The site on this tetratricopeptide repeat protein from Streptomyces poses a problem of mixed charge. Its largely helical surface sets arginines close to acidic side chains, with threonines, valines and tyrosines among them, so a charge that complements one residue may repel its neighbor. The binder is an antibody Fv.

Target sequence: MEAARALTRAEDDLRAARDGIEEPARTFFFGEASLAHETACTLRDLHDQKGAISQFRRSVRTRGAAFKRTHAVTLSYLGATQISAGNVEEACATWSQAVDAMEEGIYSGRARQGVMQMRNLLTPYRRRGIPAAVELETRAARYLRTVD

Starting design: VH: DVQLQESGPSLVKPSQTLSLTCSVTGDSITNGAWSWIRKFPGNRLEYMGYVKYNGKAYYNPSLKSRISITRDTSKNQYYLDLNSVTTEDTATYYCANVFGRYWGQGTLVTVSA VL: DIVLTQSPATLSVTPGNSVSLSCRASQSVLYDLHWYQQKSHESPRLLIKYTSTRASGIPSRFRGRGRGTRFRLSINSVETEDFGMYFCQQQYGRIATFGGGTKLEIK

The two are predicted to dock like this:
């Protein structure tokens, strides 16, 4: 009886954390992805880079394919966190995926800001001639030329 | 899933205006940048122009005095108008997004008396 | 006015062999060079973007390389479905331009 009440309470807590989501499993995965994204932003702001990266990856894994704009924003934040952690090659791979999604997807103000942040953070690596950074700069310039 | 489809006349007389519509489904056209491309007999491709996310259009200089690309966001459509056509404008016309991911099926337009 | 010159105009190959297609730009386009395939009665299909990045769903036998003014598309072990037209395209300028195309045909 006590164990059943504890399980019921835990289920209610999970349901409350998803407040307003009573839709199909697809809607559930969007809610989990959004919670992971916001958790990652909090951990990043608390300077827990490993925790932030873990939660951004969870958001990427659980986000539905139909949410390409939100997916691109999460990937952009993941790349920025990876570069801050010193993981330059991983950050470039993540940002390449973000730009892929932006080029397949549709304009978003947050996506545009993410591209601008990416260019800023990549500047020292582009100047060193790192090929992935040079390629991303070319893509970023084209994207911004198209949206601005 | 974004899809594009061209529509309009298949035959246009010289000196008239060629007008085509691209219908976009799967997202709002205000969230994209959209182009017109044509393929001449002999397999030569020409990029005609595009309309940006903010609604501004940019045109191939060789067409600038004759071309207009516009959109109607309430219908989720964008348009090509090519004035004063000649037989040299006979081509298959494609709509596509600027990044080349999505293309319409193409529509052949013949300019003939 | 960035002119792209493709060579050869026609390339005959037996399935299973490998080929390489060239695209030369009249001025540097950095990495802003893309490759499209167009089969008969189909729309163009993006194969390679930004010199060397395969588009989604493109088999790994398609590989691009180059920078600046000289670019190549390689097709390793050509399959019967690969025959058709291949175009390079630049978008370094405000308005894109295409090369004249290379026809890949069965030998």
């Amino acid at each position: 009886m006590e164990a059943a009440r504890a399980l019921t309470r835990a289920e209610d807590d999970l349901r409350a954390a998803r407040d307003g989501i009573e839709e199909p499993a697809r809607t559930f995965f969007f809610g989990e992805a959004s919670l992971a994204h916001e958790t990652a932003c909090t951990l990043r702001d608390l300077h827990d880079q490993k925790g932030a990266i873990s939660q951004f990856r969870r958001s990427v894994r659980t986000r539905g394919a139909a949410f390409k704009r939100t997916h691109a924003v999460t990937l952009s934040y993941l790349g920025a966190t990876q570069i801050s952690a010193g993981n330059v090659e991983e950050a470039c791979a993540t940002w390449s995926q973000a730009v892929d999604a932006m080029e397949e997807g549709i304009y978003s103000g947050r996506a545009r800001q993410g591209v601008m942040q990416m260019r800023n953070l990549l500047t020292p690596y582009r100047r060193r001639g790192i090929p992935a950074a040079v390629e991303l700069e070319t893509r970023a310039a084209r994207y911004l030329r198209t949206v601005d | 899933d974004v899809q594009l489809q061209e529509s309009g006349p298949s035959l246009v007389k010289p000196s008239q205006t060629l007008s085509l519509t691209c219908s976009v489904t799967g997202d709002s056209i205000t969230n994209g940048a959209w182009s017109w491309i044509r393929k001449f007999p002999g397999n030569r491709l020409e990029y005609m122009g595009y309309v940006k996310y903010n609604g501004k259009a940019y045109y191939n200089p060789s067409l600038k005095s004759r071309i207009s690309i516009t959109r109607d966001t309430s219908k989720n459509q964008y348009y090509l108008d090519l004035n004063s056509v000649t037989t040299e404008d006979t081509a298959t016309y494609y709509c596509a997004n600027v990044f080349g991911r999505y293309w319409g099926q193409g529509t052949l337009v013949t300019v003939s008396a | 006015d960035i002119v792209l010159t493709q060579s050869p105009a026609t390339l005959s190959v037996t399935p299973g062999n490998s080929v390489s297609l060239s695209c030369r730009a009249s001025q540097s386009v950095l990495y802003d060079l893309h490759w499209y395939q167009q089969k008969s009665h189909e729309s163009p299909r993006l194969l390679i973007k930004y010199t060397s990045t395969r588009a989604s769903g493109i088999p790994s036998r398609f590989r691009g390389r180059g920078r600046g003014t000289r670019f190549r598309l390689s097709i390793n072990s050509v399959e019967t479905e690969d025959f058709g037209m291949y175009f390079c395209q630049q978008q370094y300028g405000r308005i894109a331009t295409f090369g004249g195309g290379t026809k890949l045909e069965i030998k």

All structures and outcomes here are computational predictions, and none has been measured. H: and L: mark the antibody's heavy and light chains, and unprefixed residues belong to the target. Numbering runs sequentially along each chain. Each variant is compared with the parent, the best design up to that point.

## Variant 1

In H:Y102->R + L:Y31->S + L:Y50->R + L:T53->Y, every original residue contacts the target. H:Y102 hydrogen-bonds to the E104 backbone, L:Y50 to E103 and R142, and L:T53 to E135, while L:Y31 rests on V134 and T138. The variant ranks far worse. Its placement is too uncertain to assign new contacts, though losing several interface tyrosines is a plausible cause.

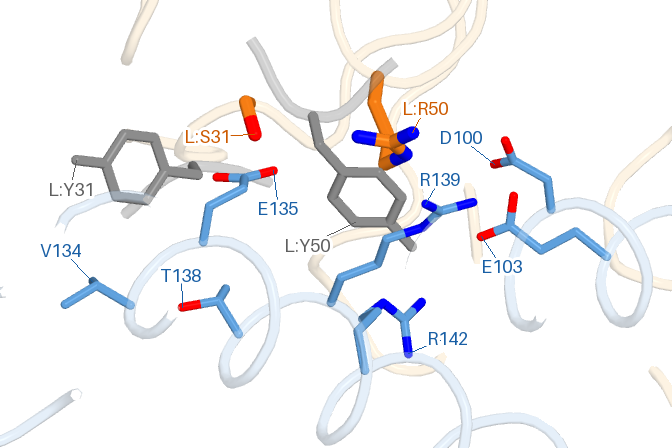
L:Y50->R and L:Y31->S near E103, V134, T138 and R142, with old side chains gray, new ones orange and target residues blue. Here and below, any dashes link polar atoms that lie close in one sampled model; only those that persist from model to model count as bonds in the text.

## Variant 2

H:Y53->R + H:N54->S replaces a tyrosine lying against Y107, T146 and V147 and an asparagine without stable contacts. The pair ranks better and becomes the parent. H:R53 stays against Y107 and V147 and hydrogen-bonds to the V147 backbone, while H:S54 only grazes V147 and D148. The new bond or removal of the ring may help, but the mutations are not separated.

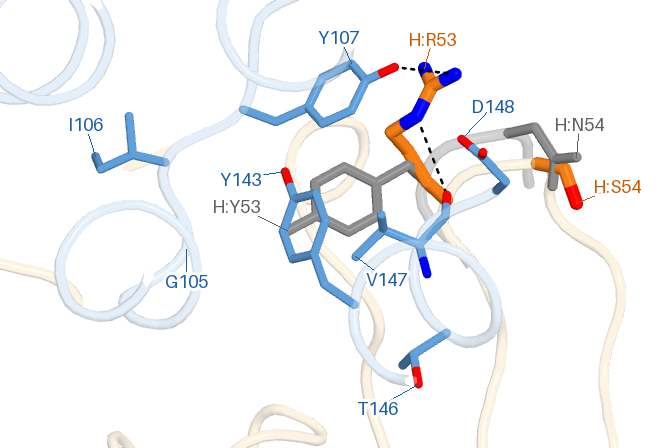
H:Y53->R + H:N54->S beside Y107, T146, V147 and D148.

## Variant 3

L:Q91->A shortens a CDR-L3 glutamine that touches and hydrogen-bonds to R142. This ranks better and is carried forward. Alanine gives up that bond but retains contact with R142 and its own backbone bond to R145. R142 has other polar partners, so extra room here may be worth more than another hydrogen bond.

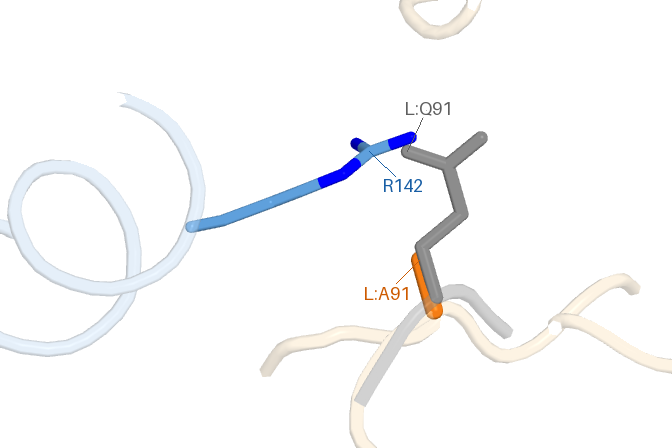
L:Q91->A next to R142.

## Variant 4

The mutations are H:W34->F + H:R53->Y + L:Y31->F + L:T51->A. In the parent, H:R53 hydrogen-bonds to Y107 and the V147 backbone, L:Y31 meets V134 and E135, and the others lack stable contacts. The result ranks worse. H:Y53 contacts only V147, L:F31 meets E135 and T138, and H:F34 grazes I106. Restoring the ring at H:53 may contribute to the decline.

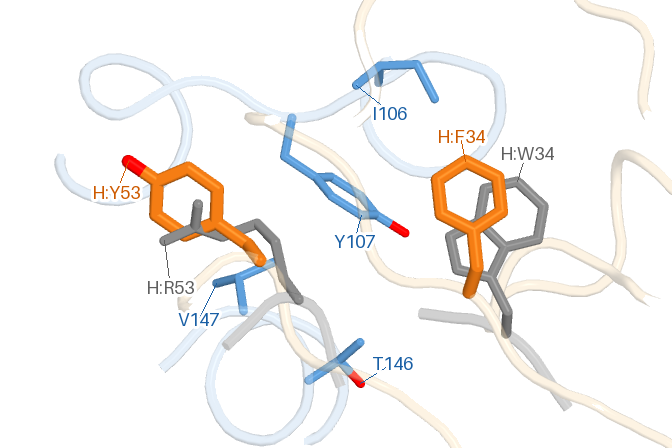
H:R53->Y and H:W34->F with I106, Y107, T146 and V147.

## Variant 5

L:L30->P + L:D32->L + L:Y50->S + L:S56->N replaces the aspartate paired with R145, the tyrosine bonded to E103 and R142, and two peripheral residues. The ranking is about the same, and the parent stays. L:L32 lies against T138 and R142, L:S50 touches R139, and the L:Y92 backbone gains a bond to R145. These contacts may offset the lost polar interactions.

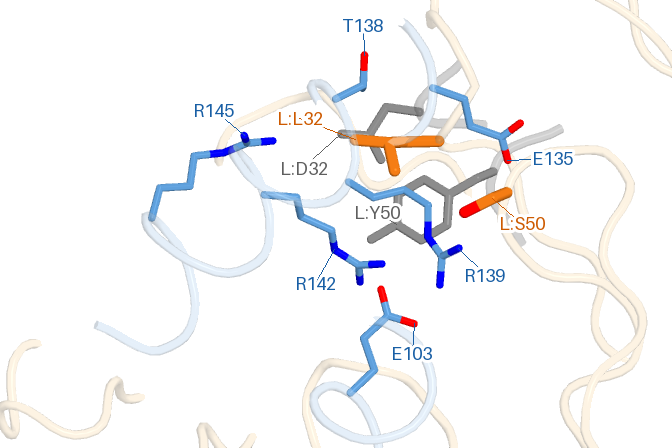
L:Y50->S and L:D32->L among E103, T138, R139, R142 and R145.

## Variant 6

H:D27->R + H:R53->W + H:S54->R + H:F99->D spans the heavy-chain CDRs. H:F99 sits against E103, R142 and Y143, H:R53 engages Y107 and V147, and the others make only glancing contact. This combination ranks far worse and yields no reliable binding geometry. Exchanging an aromatic ring for a carboxylate near E103 is one likely liability.

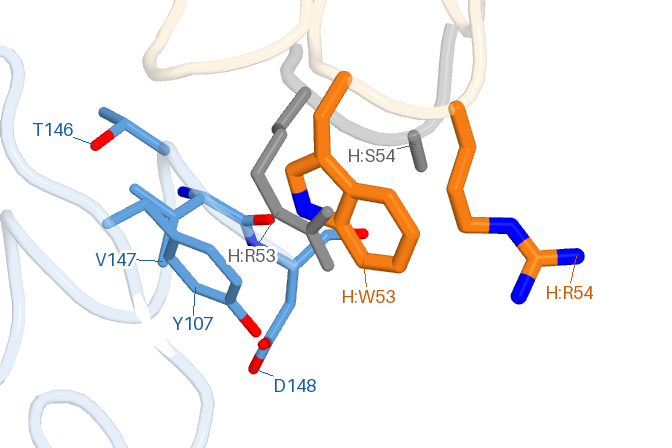
H:R53->W and H:S54->R overlaid on the parent's pose, near Y107, V147 and D148.

## Variant 7

H:R53->V alone removes the side chain bonded to Y107 and the V147 backbone. It ranks about level with the parent and is not kept. Valine still touches both residues, and its backbone bonds to that of T146. Compact packing with a main-chain bond apparently substitutes for arginine's interactions.

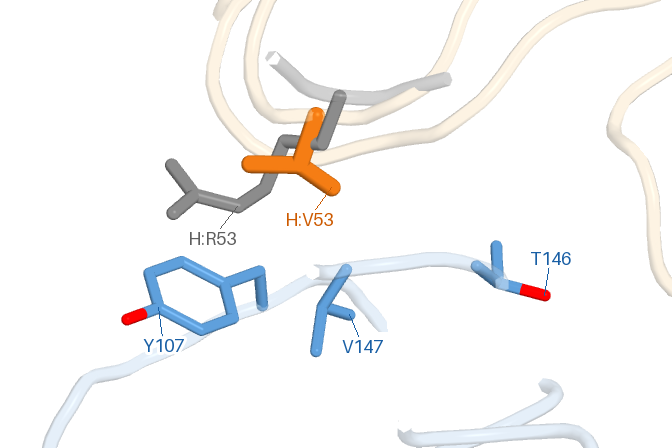
H:R53->V beside Y107, T146 and V147.

## Variant 8

L:A91->V enlarges the alanine that touches R142 and bonds through its backbone to R145. The variant ranks worse. That backbone bond switches to R142, while H:V98 and H:F99 lose their R142 contacts and L:D32 leaves T138. The branched side chain probably crowds the arginine, disturbing its fit with both chains.

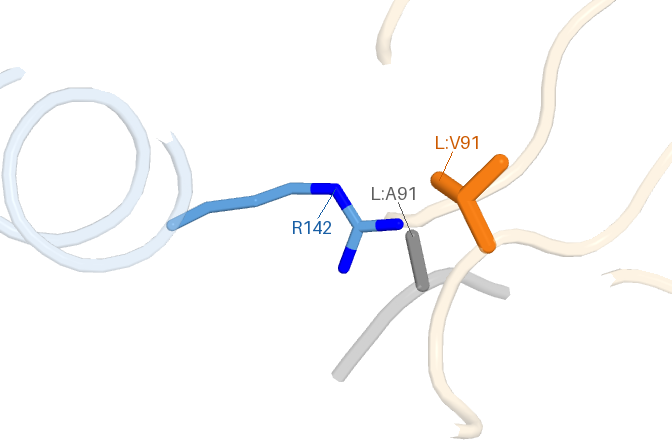
L:A91->V next to R142.

## Variant 9

L:L30->S changes a CDR-L1 leucine that only brushes T138. The ranking hardly moves, so the parent is retained. Serine hydrogen-bonds to T138, but a bond at the interface edge may do little more than replace one to water.

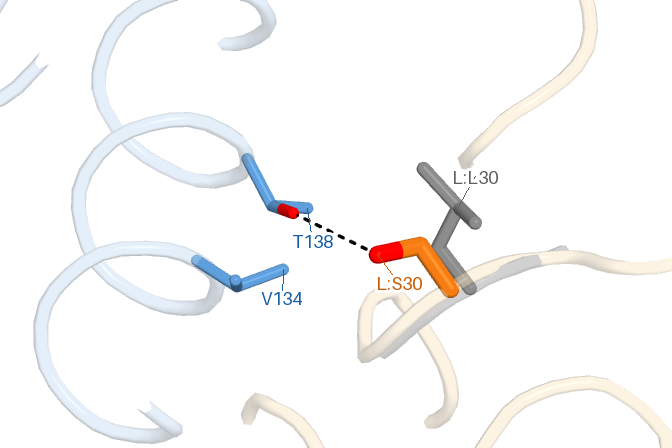
L:L30->S near V134 and T138.

## Variant 10

H:R53->V + H:S54->N exchanges the arginine on Y107 and V147 and the serine skimming V147 and D148. The pair ranks about even with the parent, which stays. H:V53 makes its main-chain bond with T146, and H:N54 bonds to the D148 backbone. The target's C-terminal stretch seems to accept several bonding arrangements.

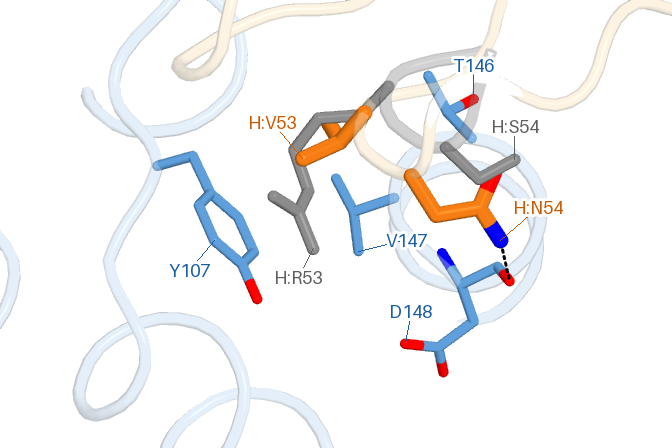
H:R53->V + H:S54->N with Y107, T146, V147 and D148.

## Variant 11

H:G32->Q + H:R53->V + L:L30->S + L:R94->K revisits the arginine on Y107 and V147 and the leucine near T138; H:G32 and L:R94 have no lasting contacts. The set ranks better and becomes the parent. H:Q32 reaches G105, L:S30 bonds to T138, and H:V53 and H:S54 form main-chain bonds with T146 and V147, respectively. L:K94 remains unengaged. Since H:R53->V and L:L30->S are each neutral alone, the gain presumably involves the other mutations or their combination.

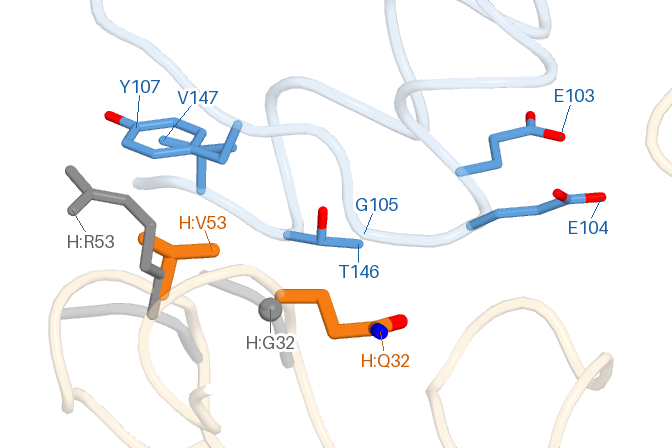
H:R53->V and H:G32->Q near G105, Y107, T146 and V147.

## Variant 12

H:A33->Q + L:A91->T enlarges alanines resting on T146 and R142, respectively. It ranks far worse. H:Q33 extends to V147 and L:T91 hydrogen-bonds to R142, but H:K52 loses its packing with T146, H:V53 its bond to T146, and H:N31 its contact with Y107. Added bulk at either position may displace neighboring interactions.

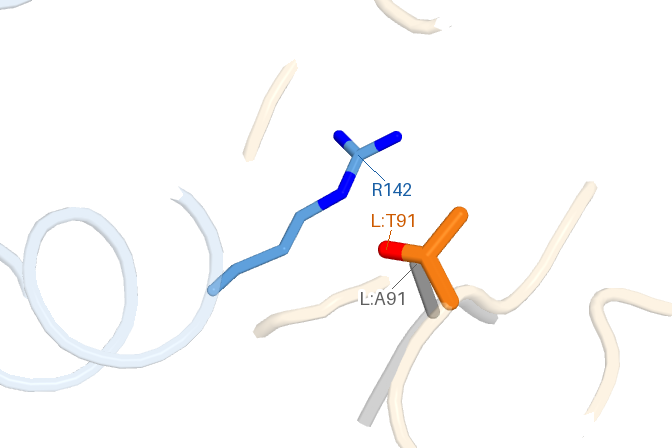
L:A91->T next to R142.

## Variant 13

H:A57->T + L:A55->L alters two alanines without persistent target contacts. The rank is essentially unchanged, and the parent stands. Neither new residue engages the target. Elsewhere, H:S54 gains a bond to the V147 backbone and H:Y102 loses its bond to the E104 backbone, changes that may cancel.

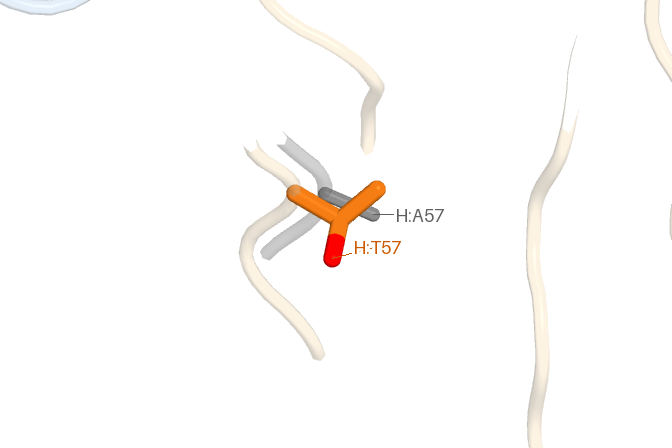
H:A57->T, with no target residue close enough to show.

## Variant 14

H:A57->T + H:Y58->E + L:T51->I + L:A55->L extends that pair with two more positions lacking stable contacts. This variant ranks better and is adopted whole. None of the new residues engages the target, although H:Y50 now meets T146, L:Y31 meets T138, and H:Y102 again loses its E104 bond. Comparison with variant 13 implicates H:E58, L:I51 or both, but direct contacts do not explain the gain.

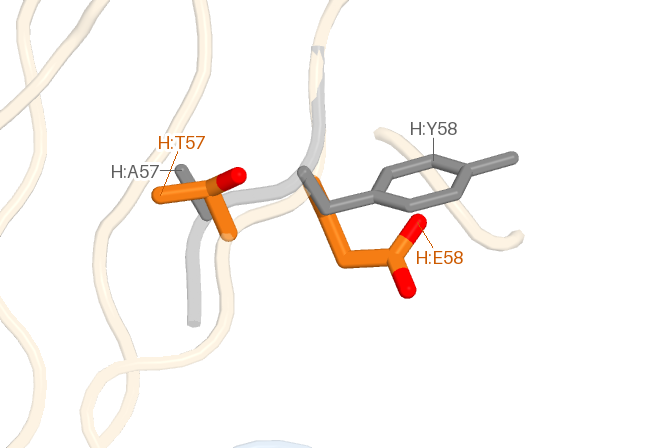
H:A57->T and H:Y58->E, with no target residue near enough to draw.

## Variant 15

The next set is H:D27->E + H:K52->R + H:S54->A + L:Y50->K. H:D27 skims G105, H:K52 and H:S54 line the stretch from R145 to D148, and L:Y50 bridges E103 and R142. The outcome is a far worse rank. L:K50 pairs with E135 but abandons that bridge and approaches the positive R139. L:D32 loses its salt bridges to R142 and R145, and H:R52 packs less extensively. Disruption around the target's arginines is a likely cause.

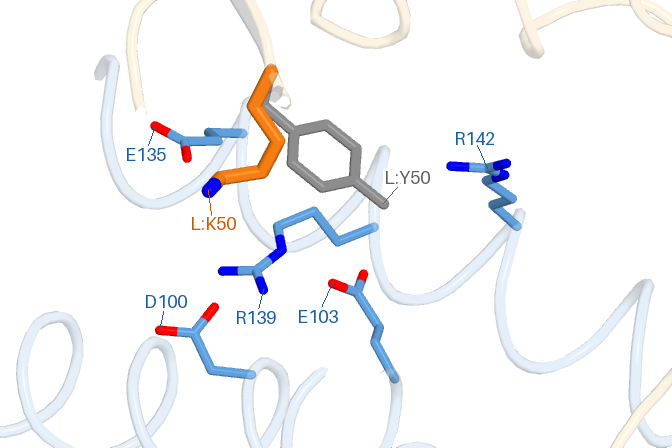
L:Y50->K among D100, E103, E135, R139 and R142.

## Variant 16

H:V53->W + H:S54->K + L:Y50->D + L:A91->Y changes the heavy-chain residues bonded to T146 and V147 and two light-chain neighbors of R142. It ranks far worse than the parent. L:D50 forms salt bridges with R139 and R142 but lies near the acidic E103 and E135, and H:K54 approaches R112. The new aromatics preserve their predecessors' contacts, yet the H:V98 bond to R142 and the L:D32 bridge to R145 disappear. Repulsion and crowding may both contribute.

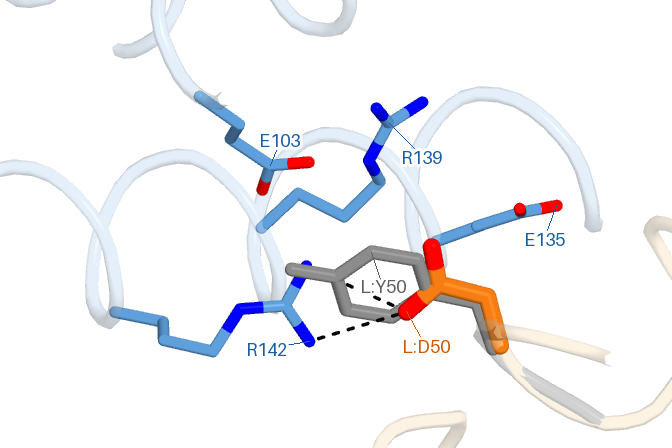
L:Y50->D among E103, E135, R139 and R142.

## Variant 17

H:V53->Y + H:S54->T + H:E58->Y + L:S30->R replaces residues bonded to T146, V147 and T138, along with the noncontacting H:E58. The variant ranks worse. H:Y53 spreads onto Y143 and T146, but H:T54 and L:R30 lose their predecessors' hydrogen bonds, and H:Y50 leaves T146. Broader aromatic contact apparently fails to compensate.

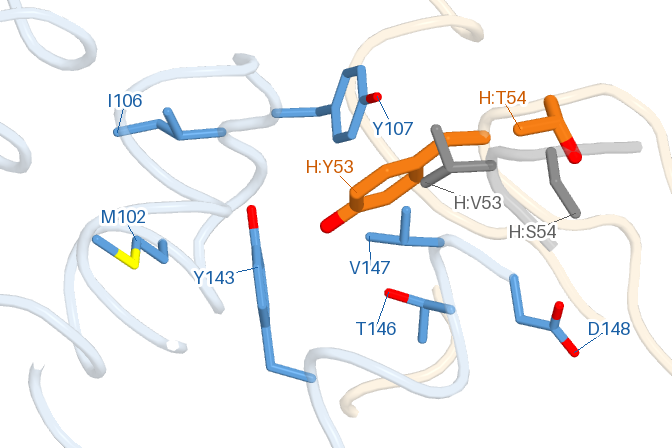
H:V53->Y and H:S54->T near Y107, Y143, T146 and V147.

## The resulting design and the target's preferences

Variant 14 is the best overall and ranks far better than the start, with a confidently predicted interface. It carries H:G32->Q + H:Y53->V + H:N54->S + H:A57->T + H:Y58->E + L:L30->S + L:T51->I + L:A55->L + L:Q91->A + L:R94->K.

Final sequence: VH: DVQLQESGPSLVKPSQTLSLTCSVTGDSITNQAWSWIRKFPGNRLEYMGYVKVSGKTEYNPSLKSRISITRDTSKNQYYLDLNSVTTEDTATYYCANVFGRYWGQGTLVTVSA VL: DIVLTQSPATLSVTPGNSVSLSCRASQSVSYDLHWYQQKSHESPRLLIKYISTRLSGIPSRFRGRGRGTRFRLSINSVETEDFGMYFCQQAYGKIATFGGGTKLEIK

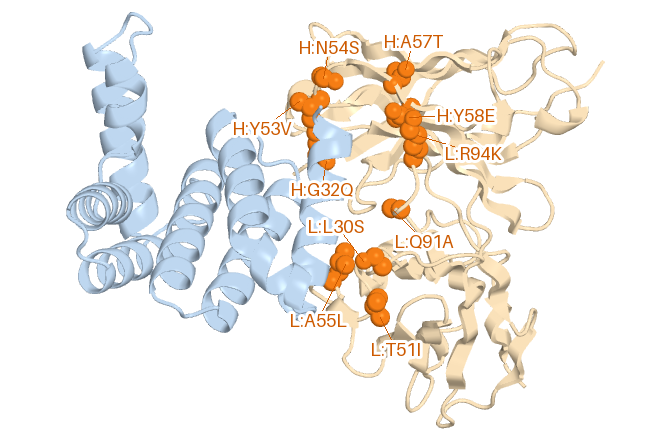
The final complex, with the target pale blue, the binder pale orange and side chains that differ from the start as orange spheres.

The predictions favor a binder that surrounds R142 without crowding it. Aromatic H:F99 and L:Y50 lie against this arginine, L:H34 and the H:V98 backbone hydrogen-bond to it, and acidic L:D32 pairs with both R142 and R145. Nearby, basic L:K49 complements D100 and E103. The clearest preference is for a small residue at L:91, where alanine outranks both glutamine and valine in single mutations.

Along T146 to D148, the models favor main-chain hydrogen bonds from CDR-H2, with valine or arginine at H:53, serine or asparagine at H:54, and probably a small residue at H:33. Large aromatics at H:53 and charges of either sign at L:50 look best avoided, although that evidence comes from combined mutations, and neutral serine is tolerated at L:50 in one combination. An added hydrogen bond or salt bridge does not reliably improve predicted binding, particularly when existing contacts with R142, R145 or T146 are lost.